# Side-chain swaps in a minibinder against a thioredoxin-like protein

The target was a thioredoxin-like fold domain-containing protein from metagenomes, possibly just one domain of it.

Target sequence: MSGHKFKLDDLKGKYVLISFWASYDALSRMHNAQLNEVLNHTSRKVEMISVSFDEFSSVCKETIRKDRLNARVCAVETKGEDSGLFKKYRLNRGFANYLLDDNGIIIAKNISAENLLFILN

Starting binder sequence: QSFMEALFEFLFSRFKKAKKKAKDNEETSIDADLFLDILLLMMRNYLADSVDEEEEEEFEKFMKRIKKK

The two are predicted to dock like this:
């Protein structure tokens, strides 16, 4: 995976999907799997940034492996539900995702795999 | 340039653009905050995984470069 030369232009024309989740949350893991299935068929159009709220990055990495996610980036907030990030995005109400267009504009919140597929067509 | 560096540059560029729009409208935009929040978390994760002082210095130089753009 590493070793490929990448440029800023490689992100032109691509959506960015930021997904908040945690290994202990079955719903967000199911959403990630459904989104991942869409991305496996359209991965050149969307880059997924995975943001986990697990206490340990090893838990995040193992869960990504078990769920077979192809997220290119995994970031972990190890303070979990006590973190400012968790509170700021009100994830106590449920984990969320954000879809950004290639201009960086948020065009959807909590997009389903079905609607993601529709937008990419 | 690595994929991570390209992604960091993209996120920072979008943060600056979104912040300018919010300032022009005299509003605080959560869209701008999202880019910065994710960028800072990714930076923290990247640095925490590094034991190589050279990698840290190169990353800091990279961040200084994209801030000037």
């Amino acid at each position: 995976m590493s070793g490929h030369k990448f440029k800023l232009d490689d992100l032109k024309g691509k959506y960015v999907l930021i997904s908040f989740w945690a290994s202990y949350d079955a719903l967000s893991r199911m959403h990630n799997a459904q989104l991942n299935e869409v991305l496996n068929h359209t991965s050149r159009k969307v880059e997924m940034i995975s943001v986990s709220f697990d206490e340990f990055s090893s838990v995040c990495k193992e869960t990504i492996r078990k769920d077979r996610l192809n997220a290119r980036v995994c970031a972990v907030e190890t303070k979990g539900e006590d973190s400012g990030l968790f509170k700021k995005y009100r994830l106590n109400r449920g984990f969320a995702n954000y879809l950004l267009d290639d201009n960086g504009i948020i065009i959807a919140k909590n997009i389903s795999a079905e609607n993601l597929l529709f937008i990419l067509n | 340039q690595s994929f991570m560096e390209a992604l960091f540059e993209f996120l920072f560029s979008r943060f600056k653009k979104a912040k300018k729009k919010a300032k022009d409208n005299e509003e605080t935009s959560i869209d701008a905050d999202l880019f910065l929040d994710i960028l800072l978390l990714m930076m923290r994760n990247y640095l925490a995984d590094s034991v190589d002082e050279e990698e840290e210095e190169e990353f800091e130089k990279f961040m200084k470069r994209i801030k000037k753009k």

All structures and binding outcomes described here were computed, not measured.

## Phenylalanine in place of Glu9

Phenylalanine in place of the binder's Glu9, in helix 1, left predicted affinity about the same. The glutamate had only grazed target Leu8, and the variant could not be placed reliably enough to interpret the ring's contacts. The starting design remained the running best.

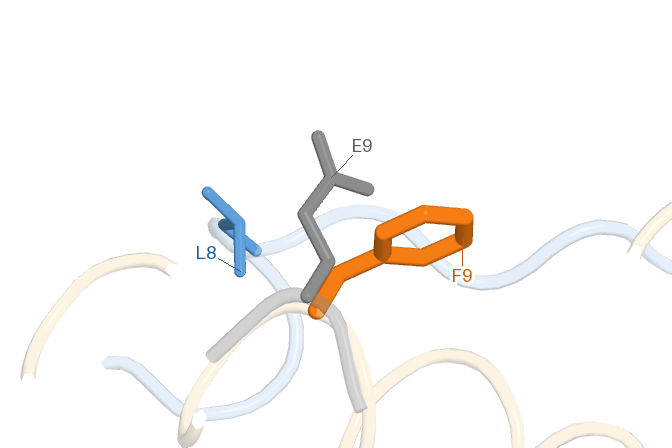
Phenylalanine in place of binder Glu9 near target Leu8, with the old side chain gray, the new one orange and the target blue. Throughout, dashed lines are the polar contacts of just the one model drawn; some don't hold up in repeat predictions, and the text doesn't count them.

## Asparagine in place of Ala6

Asparagine in place of Ala6, also in helix 1, had a neutral predicted effect. Alanine had rested against target Lys7, whereas asparagine lay against target Phe6. One contact seemed simply to replace another, and the swap was not kept.

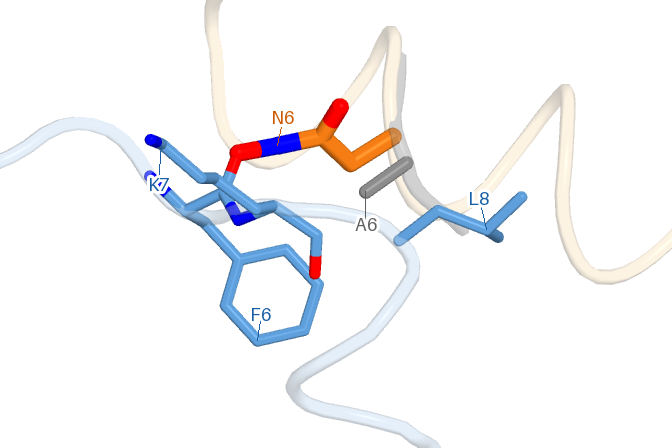
Asparagine in place of binder Ala6, with target Phe6, Lys7 and Leu8.

## Valine in place of Ile38

Valine in place of Ile38, in helix 2, was predicted to stabilize the complex. Isoleucine had touched Ile18 and Phe20 on a target strand. Valine, a methylene shorter, touched only Ile18, while binder Leu34 now reached Phe20. The smaller side chain may have let the helix settle more closely against this hydrophobic surface. This variant became the running best.

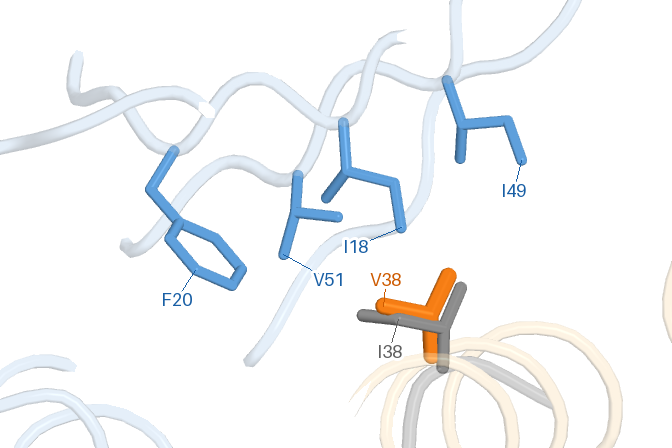
Valine in place of binder Ile38, with target Ile18, Phe20, Ile49 and Val51.

## Arginine, glutamate and valine in place of Leu7, Asp33 and Leu34

Predicted affinity was lower with arginine in place of Leu7, glutamate in place of Asp33 and valine in place of Leu34. Originally, Leu7 had met target Val73, Asp33 had formed a salt bridge with target Lys88, and Leu34 had nestled among target Ile18, Phe20, Tyr89, Tyr98, Leu100 and Ile106.

The variant had no dependable binding geometry. A charge at a nonpolar contact or a shortened hydrophobic anchor could each have been costly, but the swaps could not be judged separately. None was kept.

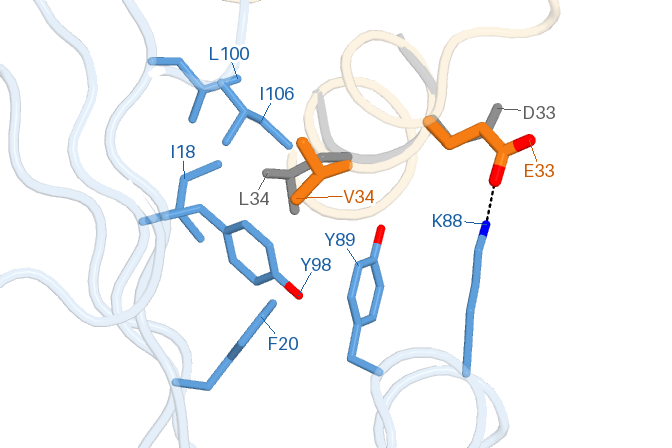
Valine and glutamate in place of binder Leu34 and Asp33, with target residues including Ile18, Lys88, Tyr89 and Tyr98.

## Asparagine in place of Ser2

Asparagine in place of Ser2, in the binder's opening loop, made no appreciable difference to predicted affinity. Both small polar residues merely brushed target Phe6, and the running best was unchanged.

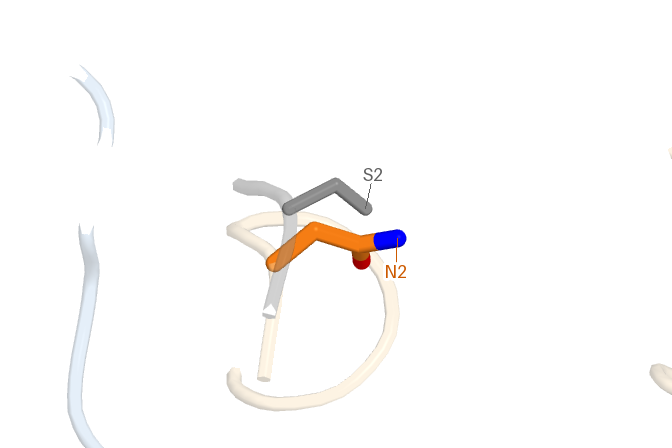
Asparagine in place of binder Ser2, with no target residue close enough to be drawn.

## Serine in place of Asp31

The predicted effect of serine in place of Asp31, in helix 2, was positive. Aspartate had leaned on Ile105 and Ile106 in a target loop. Serine still touched Ile106 and formed hydrogen bonds to the backbone of Gly104 and Ile106. Binder Arg14 and Lys17 also gained hydrogen bonds to the target backbone.

A small, neutral hydroxyl probably suited this loop better than a carboxylate, which is costly to strip of water and cannot donate hydrogen bonds. The swap joined the running best.

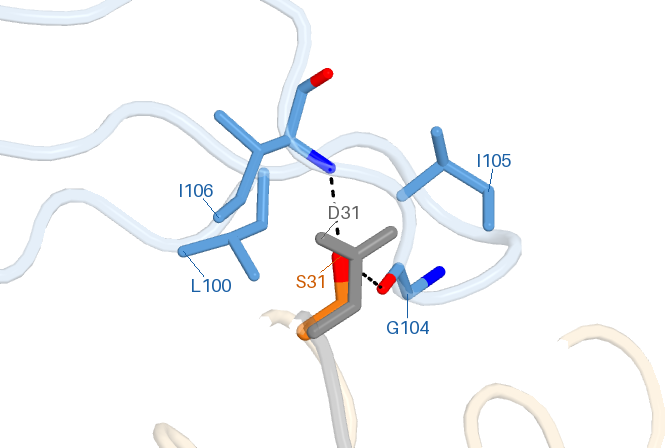
Serine in place of binder Asp31, with target Leu100, Gly104, Ile105 and Ile106.

## Asparagine in place of Val38

Asparagine in place of Val38 was predicted to destabilize the complex greatly. Valine had made a nonpolar contact with target Ile18, and the variant could not be positioned with confidence. An amide here would presumably give up water without finding hydrogen-bond partners. Valine stayed.

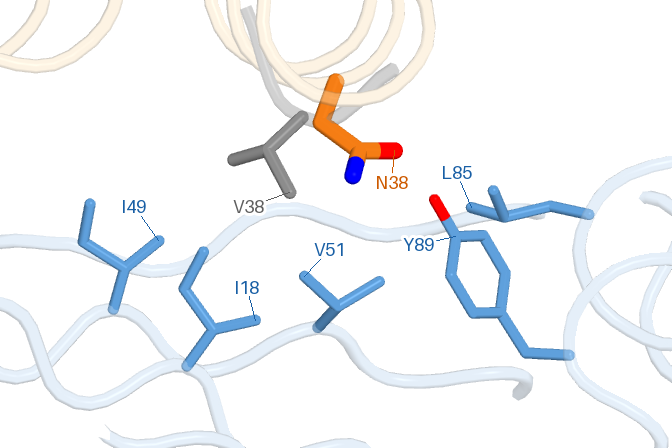
Asparagine in place of binder Val38, laid onto the earlier design's pose, with target Ile18, Ile49, Val51, Leu85 and Tyr89.

## Methionine in place of Phe8

With methionine in place of Phe8, in helix 1, predicted affinity held level. Neither side chain made lasting contact with the target. Nearby binder residues gained contacts, including Leu7 with target Ile49, but to no evident benefit, and the swap was dropped.

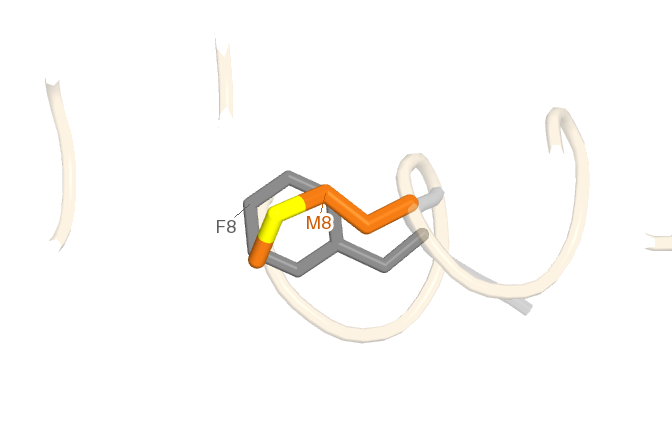
Methionine in place of binder Phe8, with no target residue near enough to appear.

## Tyrosine in place of Val38

Predicted affinity was far lower with tyrosine in place of Val38. No reliable arrangement of the complex emerged, and the ring was probably too bulky for valine's space beside target Ile18. Together, the residues tried here suggested a site that was both tight and nonpolar: valine did best, isoleucine less well, and asparagine and tyrosine poorly. The running best kept valine.

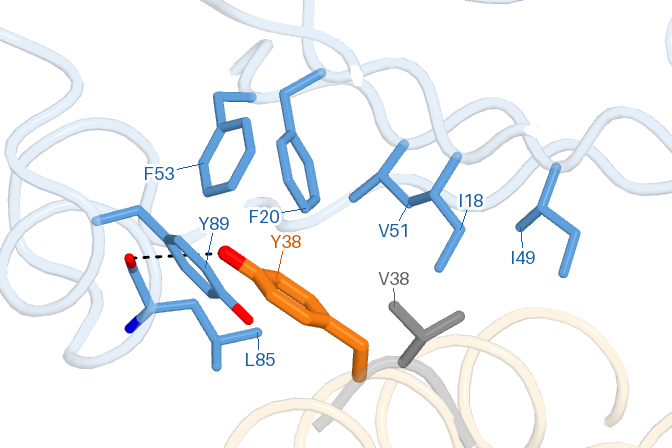
Tyrosine in place of binder Val38, with target residues including Ile18, Phe20, Phe53 and Tyr89.

## Alanine in place of Thr28

Alanine in place of Thr28, in helix 2, gave higher predicted affinity. Threonine had made no consistent target contact, and alanine only skimmed target Ile105. Binder Ser31, Leu34 and Asp37 gained contacts with target Ile105, Ile106 and Tyr89, respectively, although Ser31 lost its hydrogen bond to Gly104.

The direct contact hardly explained the gain. Alanine favors helices more than β-branched threonine does, so it may have steadied helix 2. It was carried forward.

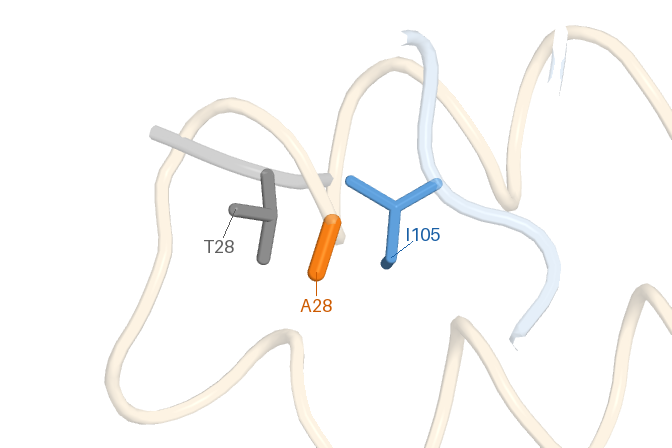
Alanine in place of binder Thr28, with target Ile105.

## Glutamate, lysine and tryptophan in place of Ala6, Glu27 and Phe35

Glutamate in place of Ala6, lysine in place of Glu27 and tryptophan in place of Phe35 were together predicted to stabilize the complex. Where alanine had made only glancing contacts, Glu6 lay against target Lys7 and hydrogen-bonded to the backbone of target Leu8. Lys27 rested on target Ile105 and Ile106, which glutamate had scarcely reached.

Trp35 preserved phenylalanine's contacts with target Val16, Leu100 and Gly104 and added a hydrogen bond to the Gly104 backbone, as an indole NH can and a phenyl ring cannot. Any of these changes might have helped, and none was tested alone. All three entered the running best.

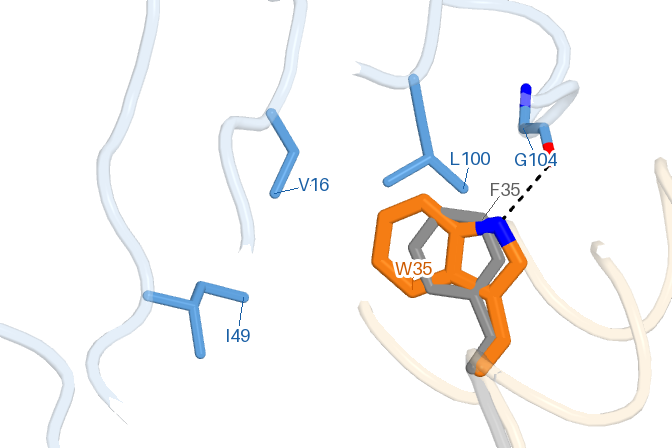
Tryptophan in place of binder Phe35, with target Val16, Ile49, Leu100 and Gly104.

## Asparagine in place of Leu34

Asparagine in place of Leu34 had a strongly negative predicted effect. Leucine had been surrounded by target Ile18, Tyr89, Tyr98, Leu100 and Ile106, whereas the variant's placement was uncertain. Because the two side chains are similar in size and shape, polarity was the likely problem. The earlier variant containing Val34 was also consistent with a need for a full-sized hydrophobic anchor. Leucine was retained.

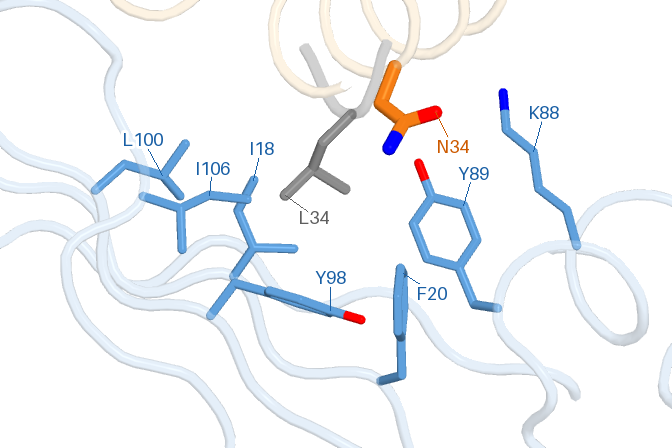
Asparagine in place of binder Leu34, laid onto the earlier design's pose, with target residues including Ile18, Tyr89, Tyr98 and Leu100.

## Proline in place of Glu26 and glutamates in place of Ile30 and Asp33

Proline in place of Glu26 and glutamates in place of Ile30 and Asp33, all in helix 2, left predicted affinity essentially unchanged. Position 26 stayed clear of the target, and Ile30 and Asp33 had made only marginal contacts. Glu30 met target Ile106 and formed a salt bridge with target Lys109, while Glu33 formed one with target Lys88.

Water competes for exposed charges, which may explain why these pairs brought no net gain. Binder Glu6 and Leu7 also lost contacts. The running best stood.

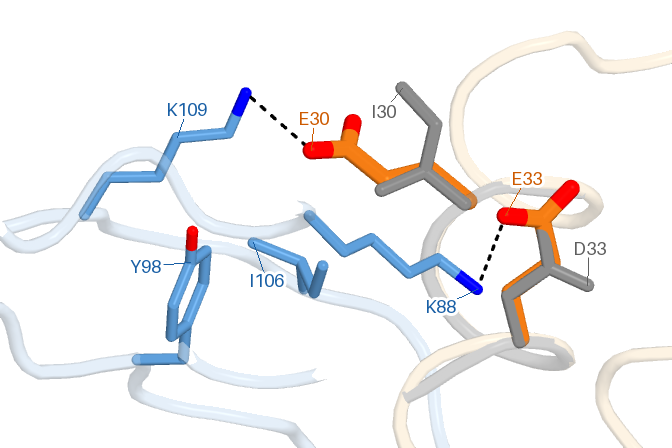
Glutamates in place of binder Ile30 and Asp33, with target Lys88, Tyr98, Ile106 and Lys109.

## Glutamate in place of Ile30

On its own, glutamate in place of Ile30 was predicted neither to stabilize nor to destabilize the complex. It touched target Ile106 more fully than isoleucine had, this time without the Lys109 salt bridge. Tolerance of both hydrophobic and charged residues suggested a peripheral position, and the swap was set aside.

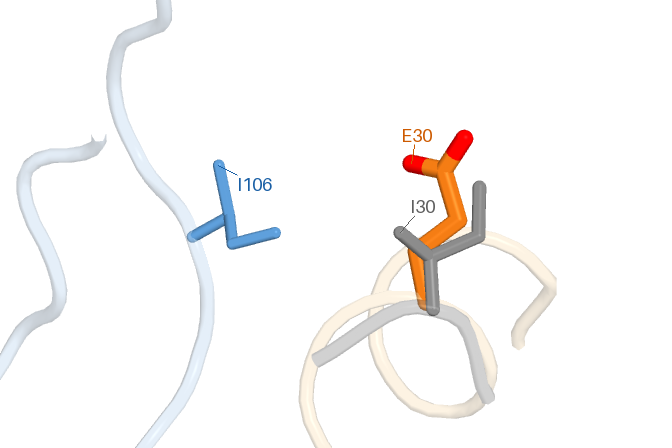
Glutamate in place of binder Ile30, with target Ile106.

## Glutamate in place of Asp33

The predicted effect of glutamate in place of Asp33 alone was negligible. The longer side chain turned a faint contact with target Lys88 into a salt bridge, but binder Asp37 already paired with that lysine, perhaps leaving little to gain. The swap was not kept, though its neutrality suggested that Arg7 or Val34 had caused the earlier combined variant's decline.

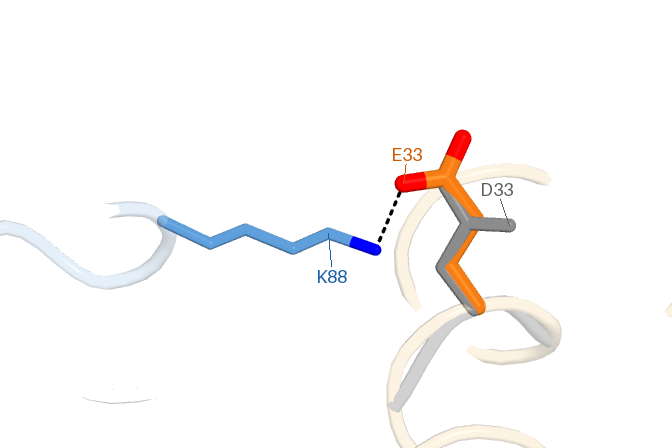
Glutamate in place of binder Asp33, with target Lys88.

## Valine, glutamate and threonine in place of Phe10, Ile30 and Ser50

Valine in place of Phe10, glutamate in place of Ile30 and threonine in place of Ser50 were jointly predicted to destabilize the complex. In helix 1, Phe10 had spanned target Leu8, Leu11 and Val16, but valine fell short of Val16. Glu30 again paired with target Lys109, and loop position 50 made no persistent contact with either residue.

Since Glu30 alone had been neutral, losing the ring was the likeliest cause, although that swap was not isolated. The variant was discarded.

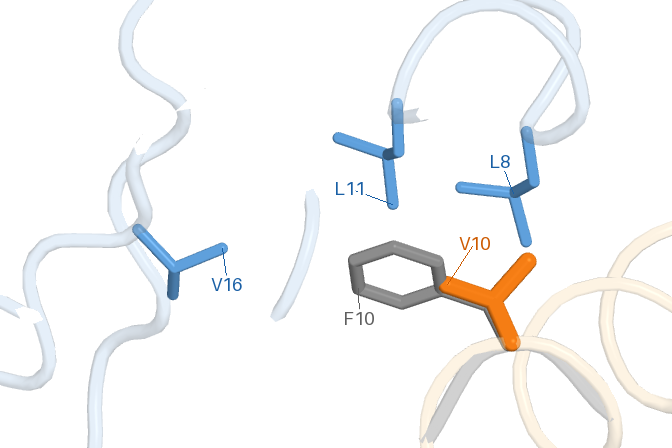
Valine in place of binder Phe10, with target Leu8, Leu11 and Val16.

## The final design and the target's preferences

The best design overall carried Glu6, Lys27, Ala28, Ser31, Trp35 and Val38. Its interface was modelled with confidence, and its predicted affinity was far higher than the starting design's.

Final binder sequence: QSFMEELFEFLFSRFKKAKKKAKDNEKASISADLWLDVLLLMMRNYLADSVDEEEEEEFEKFMKRIKKK

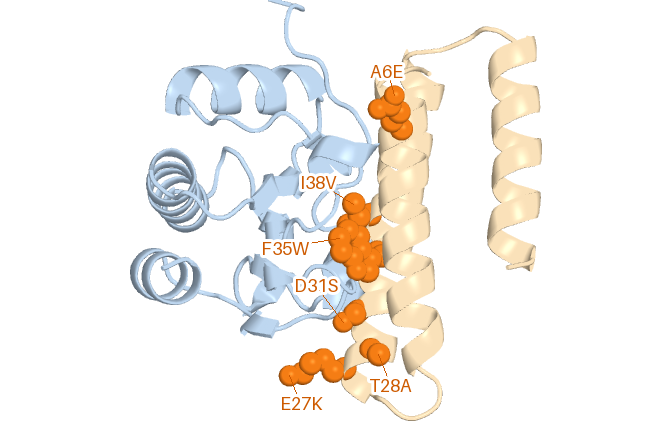
The whole final complex, with the target pale blue, the binder pale orange and side chains that differ from the start as orange spheres.

The predictions favored a closely fitted hydrophobic center: leucine at binder position 34, among target Ile18, Tyr89, Tyr98, Leu100 and Ile106, and the smaller valine at 38, against Ile18. Aromatic rings at binder positions 10 and 35 covered the patch around target Val16, although evidence for both came from combined swaps. Beside the target's Gly104–Ile106 loop, the predictions favored a small hydrogen-bond donor at 31 and alanine at 28.

Binder Arg14 and Lys17 bonded to the target backbone, Asp37 and Arg44 paired with target Lys88 and Glu77, and Leu41, Met42 and Asn45 lined the target strand from Val73 to Glu77. These positions were never varied, so their preferences remained untested.

The changes to avoid, according to the predictions, were a polar amide at 34 or 38, a bulky ring at 38, and possibly a charge at 7 or a smaller side chain at 10 or 34. Extra salt bridges at the rim offered no predicted advantage, while matching size and polarity at the center mattered most.